# Fitting an antibody to a winged helix-turn-helix regulator

A proline in a loop of the target, a bacterial winged helix-turn-helix transcriptional regulator, lies where the starting antibody's heavy and light chains meet. All structures and binding outcomes here come from computation, not measurement.

Target: MNAALDTTLSALADPTRRAILAHLARGEATVNQLTAPLPISQPAVSRHLKVLEGAGLITRRVDGAHRPCRLAPGALDELDGYLAMLRKGLERSYQRLDALLARMPAASATPSAPSIAAPPDRGGRGLTSPRTRNRTRNRPTRKAPP

Starting antibody Fv: VH: EVQLVESGGGLVQPGKSLKLSCEASGFTFSDHDMHWVRQAPGRGLESVAYIDDEGNEAKYADAVKGRFTVSRDNAKNLLFLQMNILKSEDTAMYYCARVDYTLDYWGQGTMVTVSS VL: DIQMTQSPSSLPASLGDRVTINCQASQDIFSFFNWYQQKPGKAPKLLIYYDDNLADGVPSRFSGSGSGRDSSFTISSLESEDIGSYYCQQFYNQKATFGPGTKLEIK

Predicted complex (target, then binder):
């Protein structure tokens, strides 16, 4: 995993920073506009913005005295590529399983191989929507301290 | 573990003053903005005061503005609410709540009753 | 300032029911909805933050959603320990605004 991907993932591992990015996905905004719907002060939001900018997830532009923030073009490209690689690997594993099952003779497809030895039950997930264990005791960082 | 413990509630007459305290432990208190939230008996939650992590900025609900003052002592991990000119409508359970990404931890509250 | 409404104000329900509580803000300020549970005689507890995220230790039968001025909170299968009041909440300029609450009762 390269350092840019590590920095992106670290910046995204904070609920406040994700809320800021969700706001910016709807349009650019100044620090004051980003602060208004958040529970923390403007200096704390500014510290989060520095983390996001350092990760290449946002840019700022100068507009007179204002410096509105926006999502950086291409900011998620490396993360998207990484996720696409993982999905492709999973799809290929399902295709290999399908090919193996298609080549099995009928006699061997019956009771003597009743279950694949794949992780037998770690796949039990009863209900789920796509993914959702709670985020574990992953405490969101406190507001960005310094 | 995170703990917030409010104290200083009690029975007071209208027009008098009372000072509430909230003692924090189990986290770095000076990294967190704080709120005071109250709940009158049988009623809903109402935010009354906010203070930033350094104690430089405070905000108040309209109903208490000019009468209540929030402050903090980061060296002692204490949050305060000075309540002046108390009115019967200030009767409530008063909670302190920590800000992180939202109000993620609350104390158990201290009851303030304003009655003649 | 934001004003918030919740419906219903009181909700009798049976164990195992799917329960939904709705919340609406008076205006869209690009803010997220948080949801809190308050059991009788106890302090409020965070359940859902930023529309649809579960707080630590909250069972997966709880869920939330938000879009614009609207949020809903759902318990997929009601359990006896879920009795209490439920409040939606948003921030604006560091002020927290709560909905009026929904009292959830068994039967």
């Amino acid at each position: 995993m390269n350092a840019a991907l590590d920095t992106t993932l670290s910046a995204l591992a904070d609920p406040t920073r994700r809320a800021i990015l969700a706001h910016l996905a709807r349009g650019e905004a100044t620090v004051n506009q980003l602060t208004a719907p958040l529970p923390i002060s403007q200096p704390a939001v500014s510290r989060h913005l520095k983390v996001l900018e350092g990760a290449g997830l946002i840019t700022r532009r100068v507009d007179g005295a204002h410096r509105p923030c926006r999502l950086a073009p291409g900011a998620l490209d490396e993360l998207d590529g990484y996720l696409a690689m993982l999905r492709k690997g999973l799809e290929r594993s399902y295709q290999r399983l399908d090919a193996l099952l298609a080549r099995m003779p009928a006699a061997s497809a019956t009771p003597s191989a009743p279950s694949i030895a794949a992780p037998p039950d770690r796949g039990g997930r009863g209900l789920t929507s796509p993914r959702t264990r709670n985020r574990t005791r992953n405490r969101p960082t406190r507001k960005a301290p310094p | 573990e995170v703990q917030l413990v409010e104290s200083g509630g009690g029975l007071v007459q209208p027009g008098k003053s009372l000072k509430l305290s909230c003692e924090a432990s189990g986290f770095t208190f000076s990294d967190h903005d704080m709120h005071w939230v109250r709940q009158a008996p049988g009623r809903g939650l109402e935010s009354v005061a906010y203070i930033d992590d350094e104690g430089n900025e405070a905000k108040y609900a309209d109903a208490v503005k000019g009468r209540f003052t929030v402050s903090r002592d980061n060296a002692k991990n204490l949050l305060f609410l000075q309540m002046n000119i108390l009115k019967s409508e200030d009767t409530a359970m008063y909670y302190c709540a920590r800000v992180d990404y939202t109000l993620d931890y609350w104390g158990q509250g201290t009851m303030v009753t304003v009655s003649s | 300032d934001i004003q918030m409404t919740q419906s219903p104000s009181s909700l009798p329900a049976s164990l195992g029911d799917r329960v939904t509580i709705n919340c609406q803000a008076s205006q869209d300020i690009f803010s997220f909805f948080n949801w809190y549970q308050q059991k009788p005689g106890k302090a409020p507890k965070l359940l859902i933050y930023y529309d649809d995220n579960l707080a630590d230790g909250v069972p997966s039968r709880f869920s939330g959603s938000g879009s614009g001025r609207d949020s809903s909170f759902t318990i997929s299968s009601l359990e006896s320990e879920d009795i209490g009041s439920y409040y939606c909440q948003q921030f604006y300029n560091q002020k927290a605004t709560f909905g009026p609450g929904t009292k959830l009762e068994i039967k």

That proline is P39, held by heavy V99 and light F91. Nearby, light-chain aromatics cover the target helix running from P15 to R26. Antibody residues are marked heavy or light and numbered sequentially along each chain; unmarked residues are the target's.

## The helix face and the edges of the site

What is the predicted effect on binding of heavy Y105H with light D28N/Y50K? Light Y50 rests on P15 and A19, heavy Y105 grazes R139, and light D28 has no lasting contact.

Strongly negative, so the starting design remains the current lead. The mutant cannot be placed reliably on the target. Lysine probably suits the nonpolar helix patch poorly, though the other swaps may contribute.

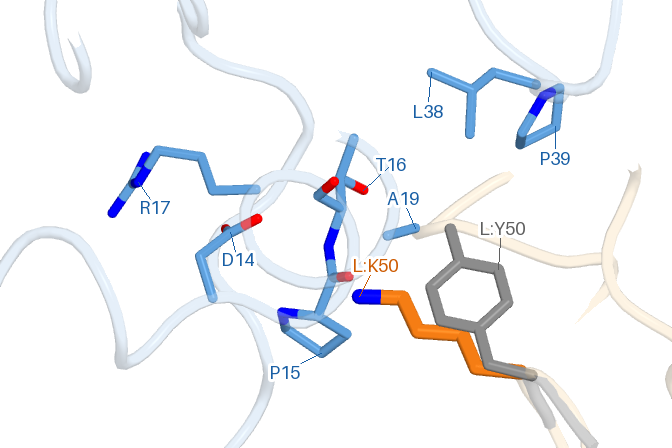
Light Y50K overlaid on the earlier pose, with the old side chain gray, the new one orange and target residues, including P15 and A19, blue. These views use one predicted model apiece and draw its polar contacts as dashes; a bond that most other predictions lack is treated as absent in the text.

Is heavy D53E with light D51N/Y92E expected to outperform the current lead? Heavy D53 forms a salt bridge with R47, light Y92 leans on A36, and light D51 has no steady partner.

Yes, it is predicted to bind better, and all three swaps are kept. Heavy E53 retains the bridge, while light E92 only brushes A36 and light N93 settles against it. Glutamate's longer reach may suit R47, but its share of the gain is unknown.

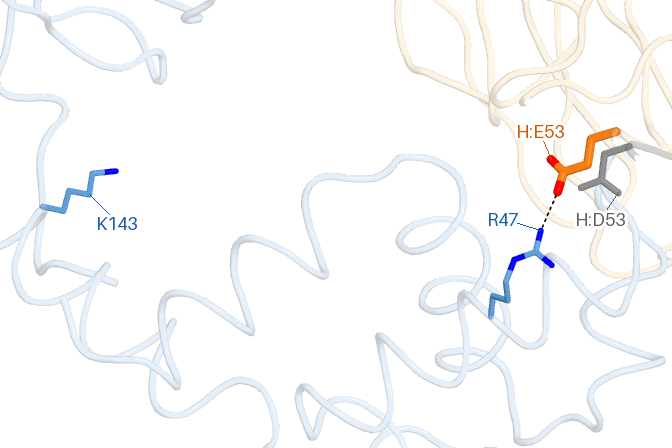
Heavy D53E beside target R47 and K143.

Is light E92L, replacing that glutamate at the edge of A36, tolerated without loss of modelled affinity?

Yes, with predicted affinity about unchanged, so the glutamate stays. Leucine fits against A36, but light D28 loses a salt bridge to R26 and light F32 leaves A22. The changes may cancel, or simply matter little.

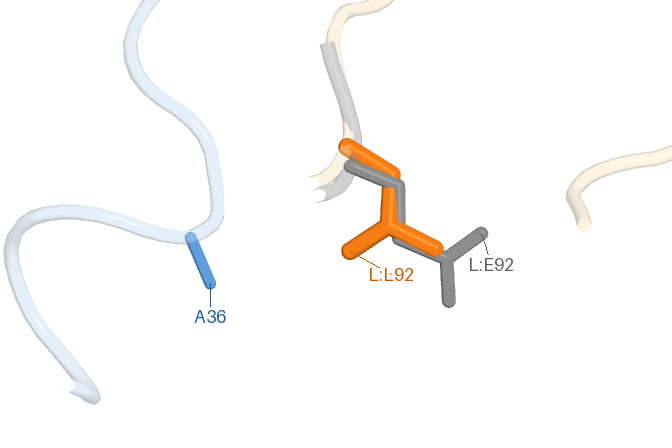
Light E92L beside target A36.

## Heavy CDR3 and the two prolines

How would heavy V99I, at the valine resting on P39, change the interaction?

It is predicted to strengthen it, and this mutant becomes the current lead. Isoleucine still meets P39, and its extra carbon plausibly fills the space beside the proline ring better. The gain comes despite losing the light D28 bridge to R26 and the light F32 contact with A22.

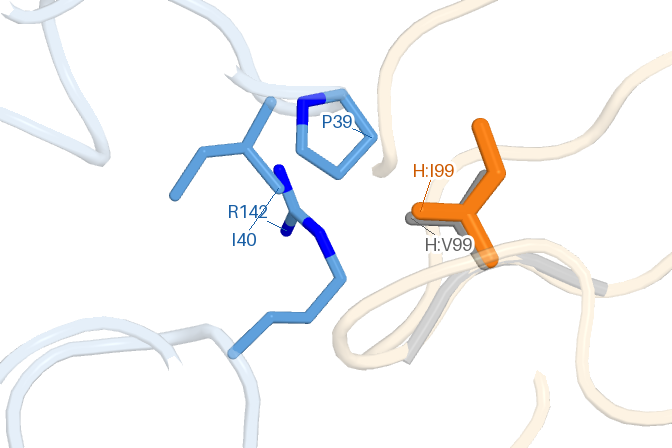
Heavy V99I near target P39 and I40, with the old binder overlaid on the new pose.

Any computed binding penalty from heavy Y50S/I99W/D100Y? Heavy I99 sits against P39, while heavy Y50 and D100 skim the loop around P39 and I40.

Yes, a large predicted penalty, and the swaps are dropped. Heavy W99 still touches P39, heavy Y100 reaches P140, and heavy S50 has no steady contact. The antibody shifts, separating light F91 from L38 and breaking light Q94's hydrogen bond to the I40 backbone. Added bulk may pry the loop away, though no swap is tested alone.

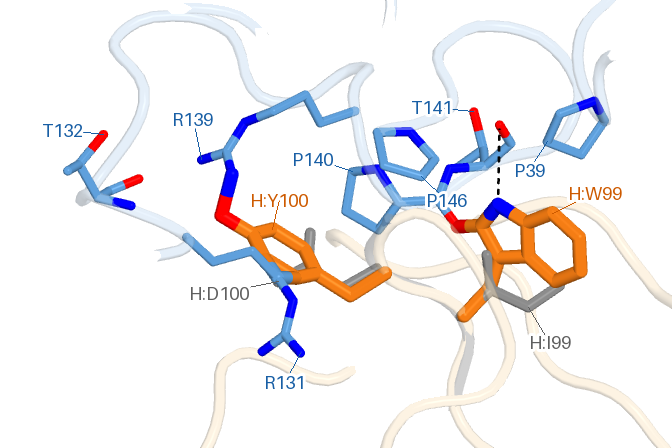
Heavy I99W/D100Y near target P39 and P140, with the old binder overlaid on the new pose.

What does heavy Y101H do to modelled binding? The tyrosine lies against P15.

Neutral, so tyrosine stays. Histidine keeps the P15 contact and hydrogen-bonds to T16, as does light Y50 in the shifted pose. New hydrogen bonds need not help, perhaps because they replace bonds to water.

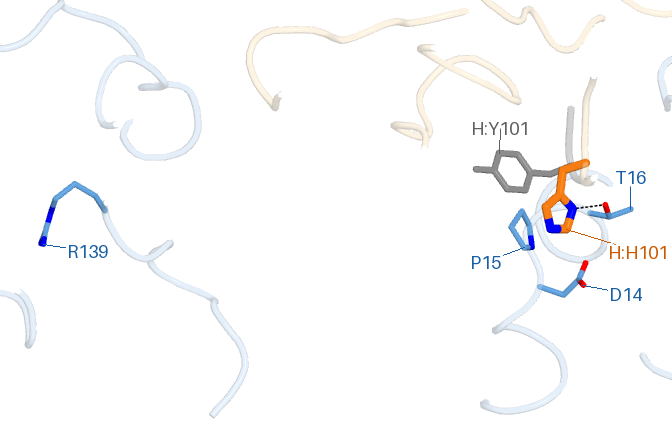
Heavy Y101H beside target P15 and T16.

## The light-chain aromatics and their neighbours

Is heavy D104Y with light Y50R/N93V predicted to bind better than the current lead? Light Y50 covers P15 and A19, light N93 shares a backbone hydrogen bond with A36, and heavy D104 makes no stable contact.

No, it is predicted to bind far worse and is discarded. No dependable pose emerges, so its contacts are unknown. A positive charge at light position 50 again accompanies a large loss, suggesting a mismatch with this patch without proving one.

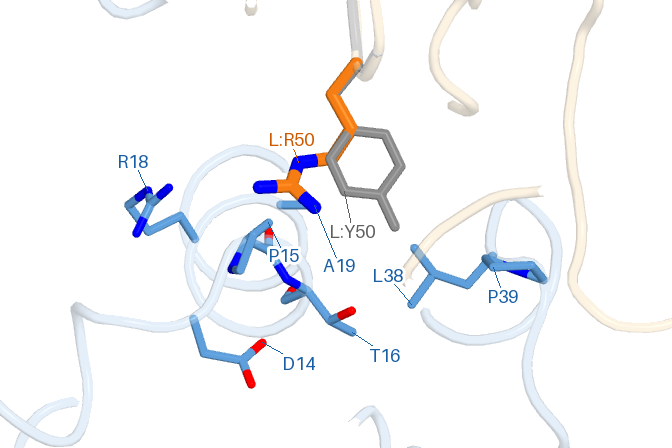
Light Y50R overlaid on the earlier pose, near target P15, R18 and A19.

Is heavy D33N/Y101M with light F32I tolerated without loss of computed affinity? Heavy D33 brushes P39 through S41, heavy Y101 meets P15, and light F32 spans A19 and P37.

No, predicted affinity falls, and the current lead stands. The pose moves: heavy N33 hydrogen-bonds to the P39 backbone, heavy M101 keeps P15, light I32 trades A19 for L38, and light Q94 leaves S41. Giving up two flat rings may leave the helix less well covered.

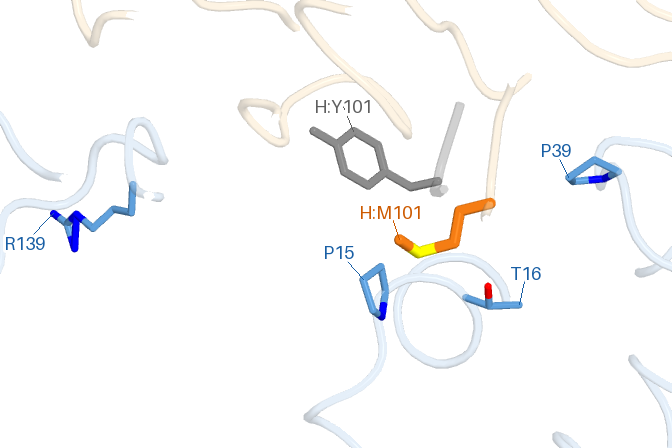
Heavy Y101M near target P15, T16 and P39.

How would heavy R98D/D104Q with light Y50L alter the interaction? Of the three, only light Y50 steadily touches the target, at P15 and A19.

It is expected to weaken it greatly, so nothing is kept. Leucine preserves both contacts, yet the antibody shifts, taking heavy I99 off P39 and moving heavy Y101 from P15 to P39. Arginine and aspartate often pair at the base of heavy CDR3, so the damage may come from unsettling that loop.

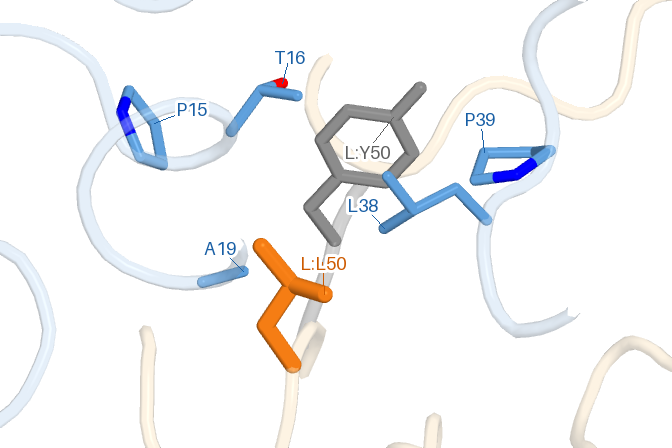
Light Y50L among target P15, A19 and L38.

## Around the target loop

Any modelled binding penalty from heavy A58I/T102A with light I29M? Light I29 presses on P37, heavy T102 grazes P39, and heavy A58 has no regular contact.

None; the prediction shows a bonus, and all three swaps carry forward. None of the new residues steadily touches the target. Instead the pose adjusts, bringing light F30 onto A22 and light Y50 against T16 with a hydrogen bond. The benefit may be indirect, though similar T16 contacts appear in mutants that gain nothing.

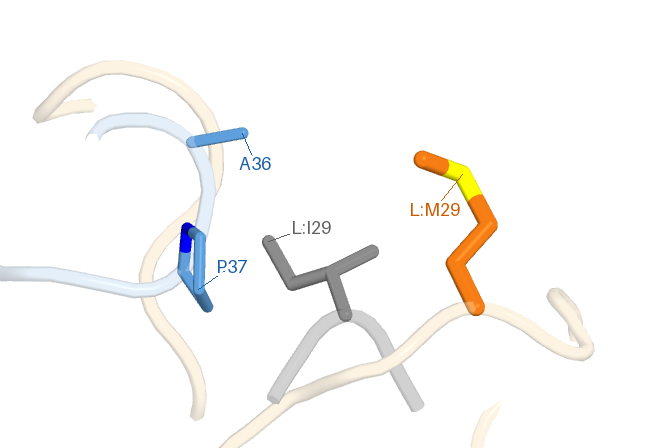
Light I29M beside target A36 and P37.

Is heavy H32Y with light S31G/K95I expected to outperform the current lead? Light S31 just reaches P37, and the other two lack steady contacts.

No, their computed binding is alike, and the swaps are left behind. In a shifted pose, heavy Y32 meets R142, heavy D33 pairs with K143, and light D28 pairs with R26. Lost packing at A22 and A36 may offset these gains, or the target's probably flexible tail may offer little grip.

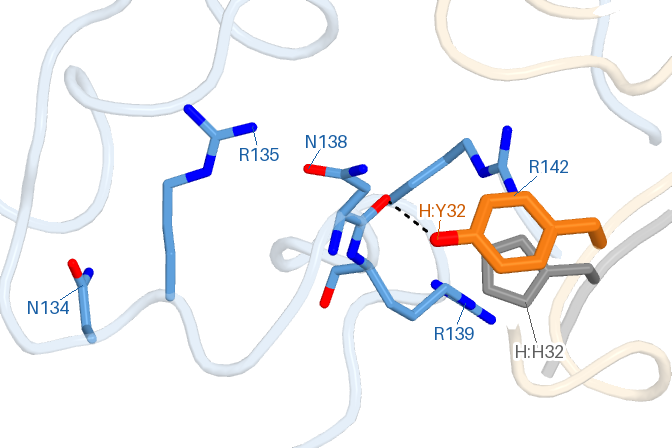
Heavy H32Y near target R139 and R142.

Can heavy D31Q/Y50V/R98Y be made without losing modelled affinity? Heavy Y50 skims P39 through S41, while heavy D31 and R98 have no lasting target contact.

No, predicted affinity drops sharply, and the mutant is set aside. The new side chains do not engage the target, and the displaced antibody loses the heavy E53 bridge to R47 and the heavy I99 contact with P39. Heavy Y50 and R98 each figure in an earlier large loss, suggesting that they support the binding loops.

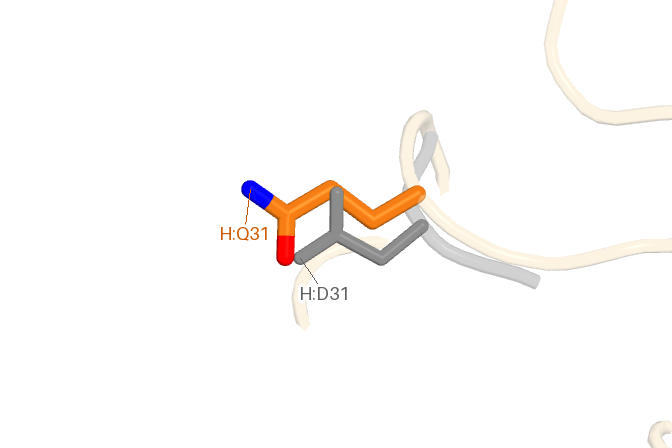
Heavy D31Q, with the old binder overlaid on the new pose and no target residue close enough to draw.

How would light S31G alone change the interaction, given the serine's glancing contact with P37?

By prediction, it likely wouldn't, and serine stays. Glycine also grazes P37, while a pose shift pairs light D28 with R26 and takes light F30 off A22. The serine side chain appears to contribute little.

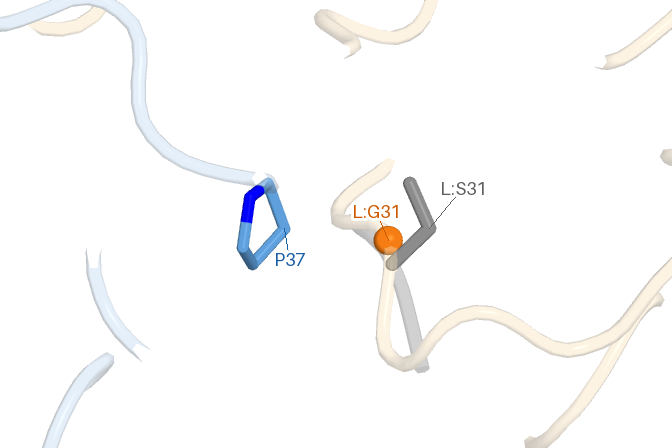
Light S31G beside target P37.

Is there a computed binding cost to heavy H32Y/Y101L with light F91W? Heavy Y101 rests on P15, light F91 covers L38 and P39, and heavy H32 has no steady partner.

Yes, a predicted penalty, so the current lead holds. Heavy L101 and light W91 keep those contacts, and heavy Y32 finds none. The antibody shifts, gaining contacts at S41, P43 and R26, but light F32 leaves A19 and P37 and light F30 leaves A22. The larger tryptophan or the lost tyrosine ring may upset the fit.

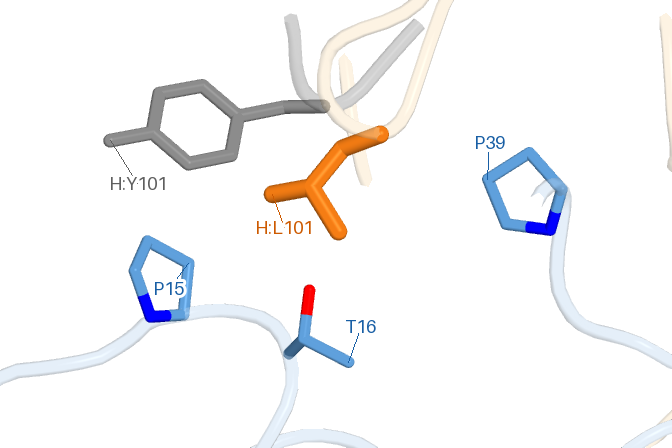
Heavy Y101L near target P15 and T16, with the old binder overlaid on the new pose.

## The whole interface

The best design carries heavy D53E/A58I/V99I/T102A and light I29M/D51N/Y92E, and is predicted to bind far better than the start.

Its sequence: VH: EVQLVESGGGLVQPGKSLKLSCEASGFTFSDHDMHWVRQAPGRGLESVAYIDEEGNEIKYADAVKGRFTVSRDNAKNLLFLQMNILKSEDTAMYYCARIDYALDYWGQGTMVTVSS VL: DIQMTQSPSSLPASLGDRVTINCQASQDMFSFFNWYQQKPGKAPKLLIYYNDNLADGVPSRFSGSGSGRDSSFTISSLESEDIGSYYCQQFENQKATFGPGTKLEIK

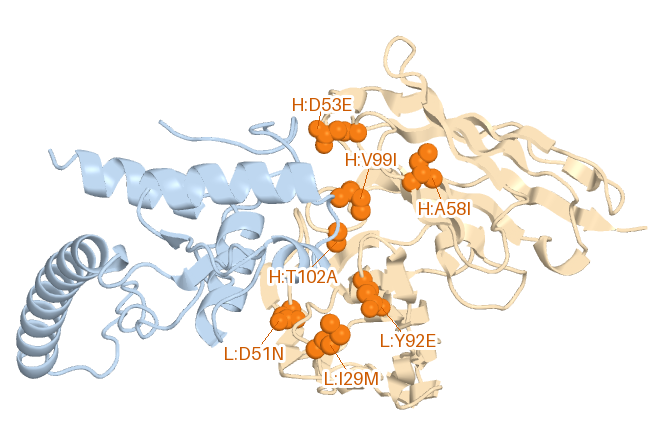
The final complex, with the target pale blue, the binder pale orange and side chains that differ from the start as orange spheres.

What does this target want? The predictions favor a nonpolar cradle for its loop, with medium-sized, branched heavy I99 on P39 and aromatic light F91 on L38 and P39. Along the helix they favor rings: heavy Y101 (histidine also serves) and light Y49 on P15, light Y50 on P15, T16 and A19, light F32 between A19 and the loop, and light F30 on A22, H23 and R26.

Polar contacts frame this core. Light N93 and Q94 hydrogen-bond to the backbone of A36 and I40, while acidic heavy E53 and light D56 pair with R47 and R139.

The warnings are less certain, since each comes from combined swaps. The predictions favor avoiding positive charge at light 50, tryptophan at heavy 99 or light 91, and loss of the rings at heavy 101 or light 32. They also favor preserving heavy Y50, R98 and D104, however little these touch the target.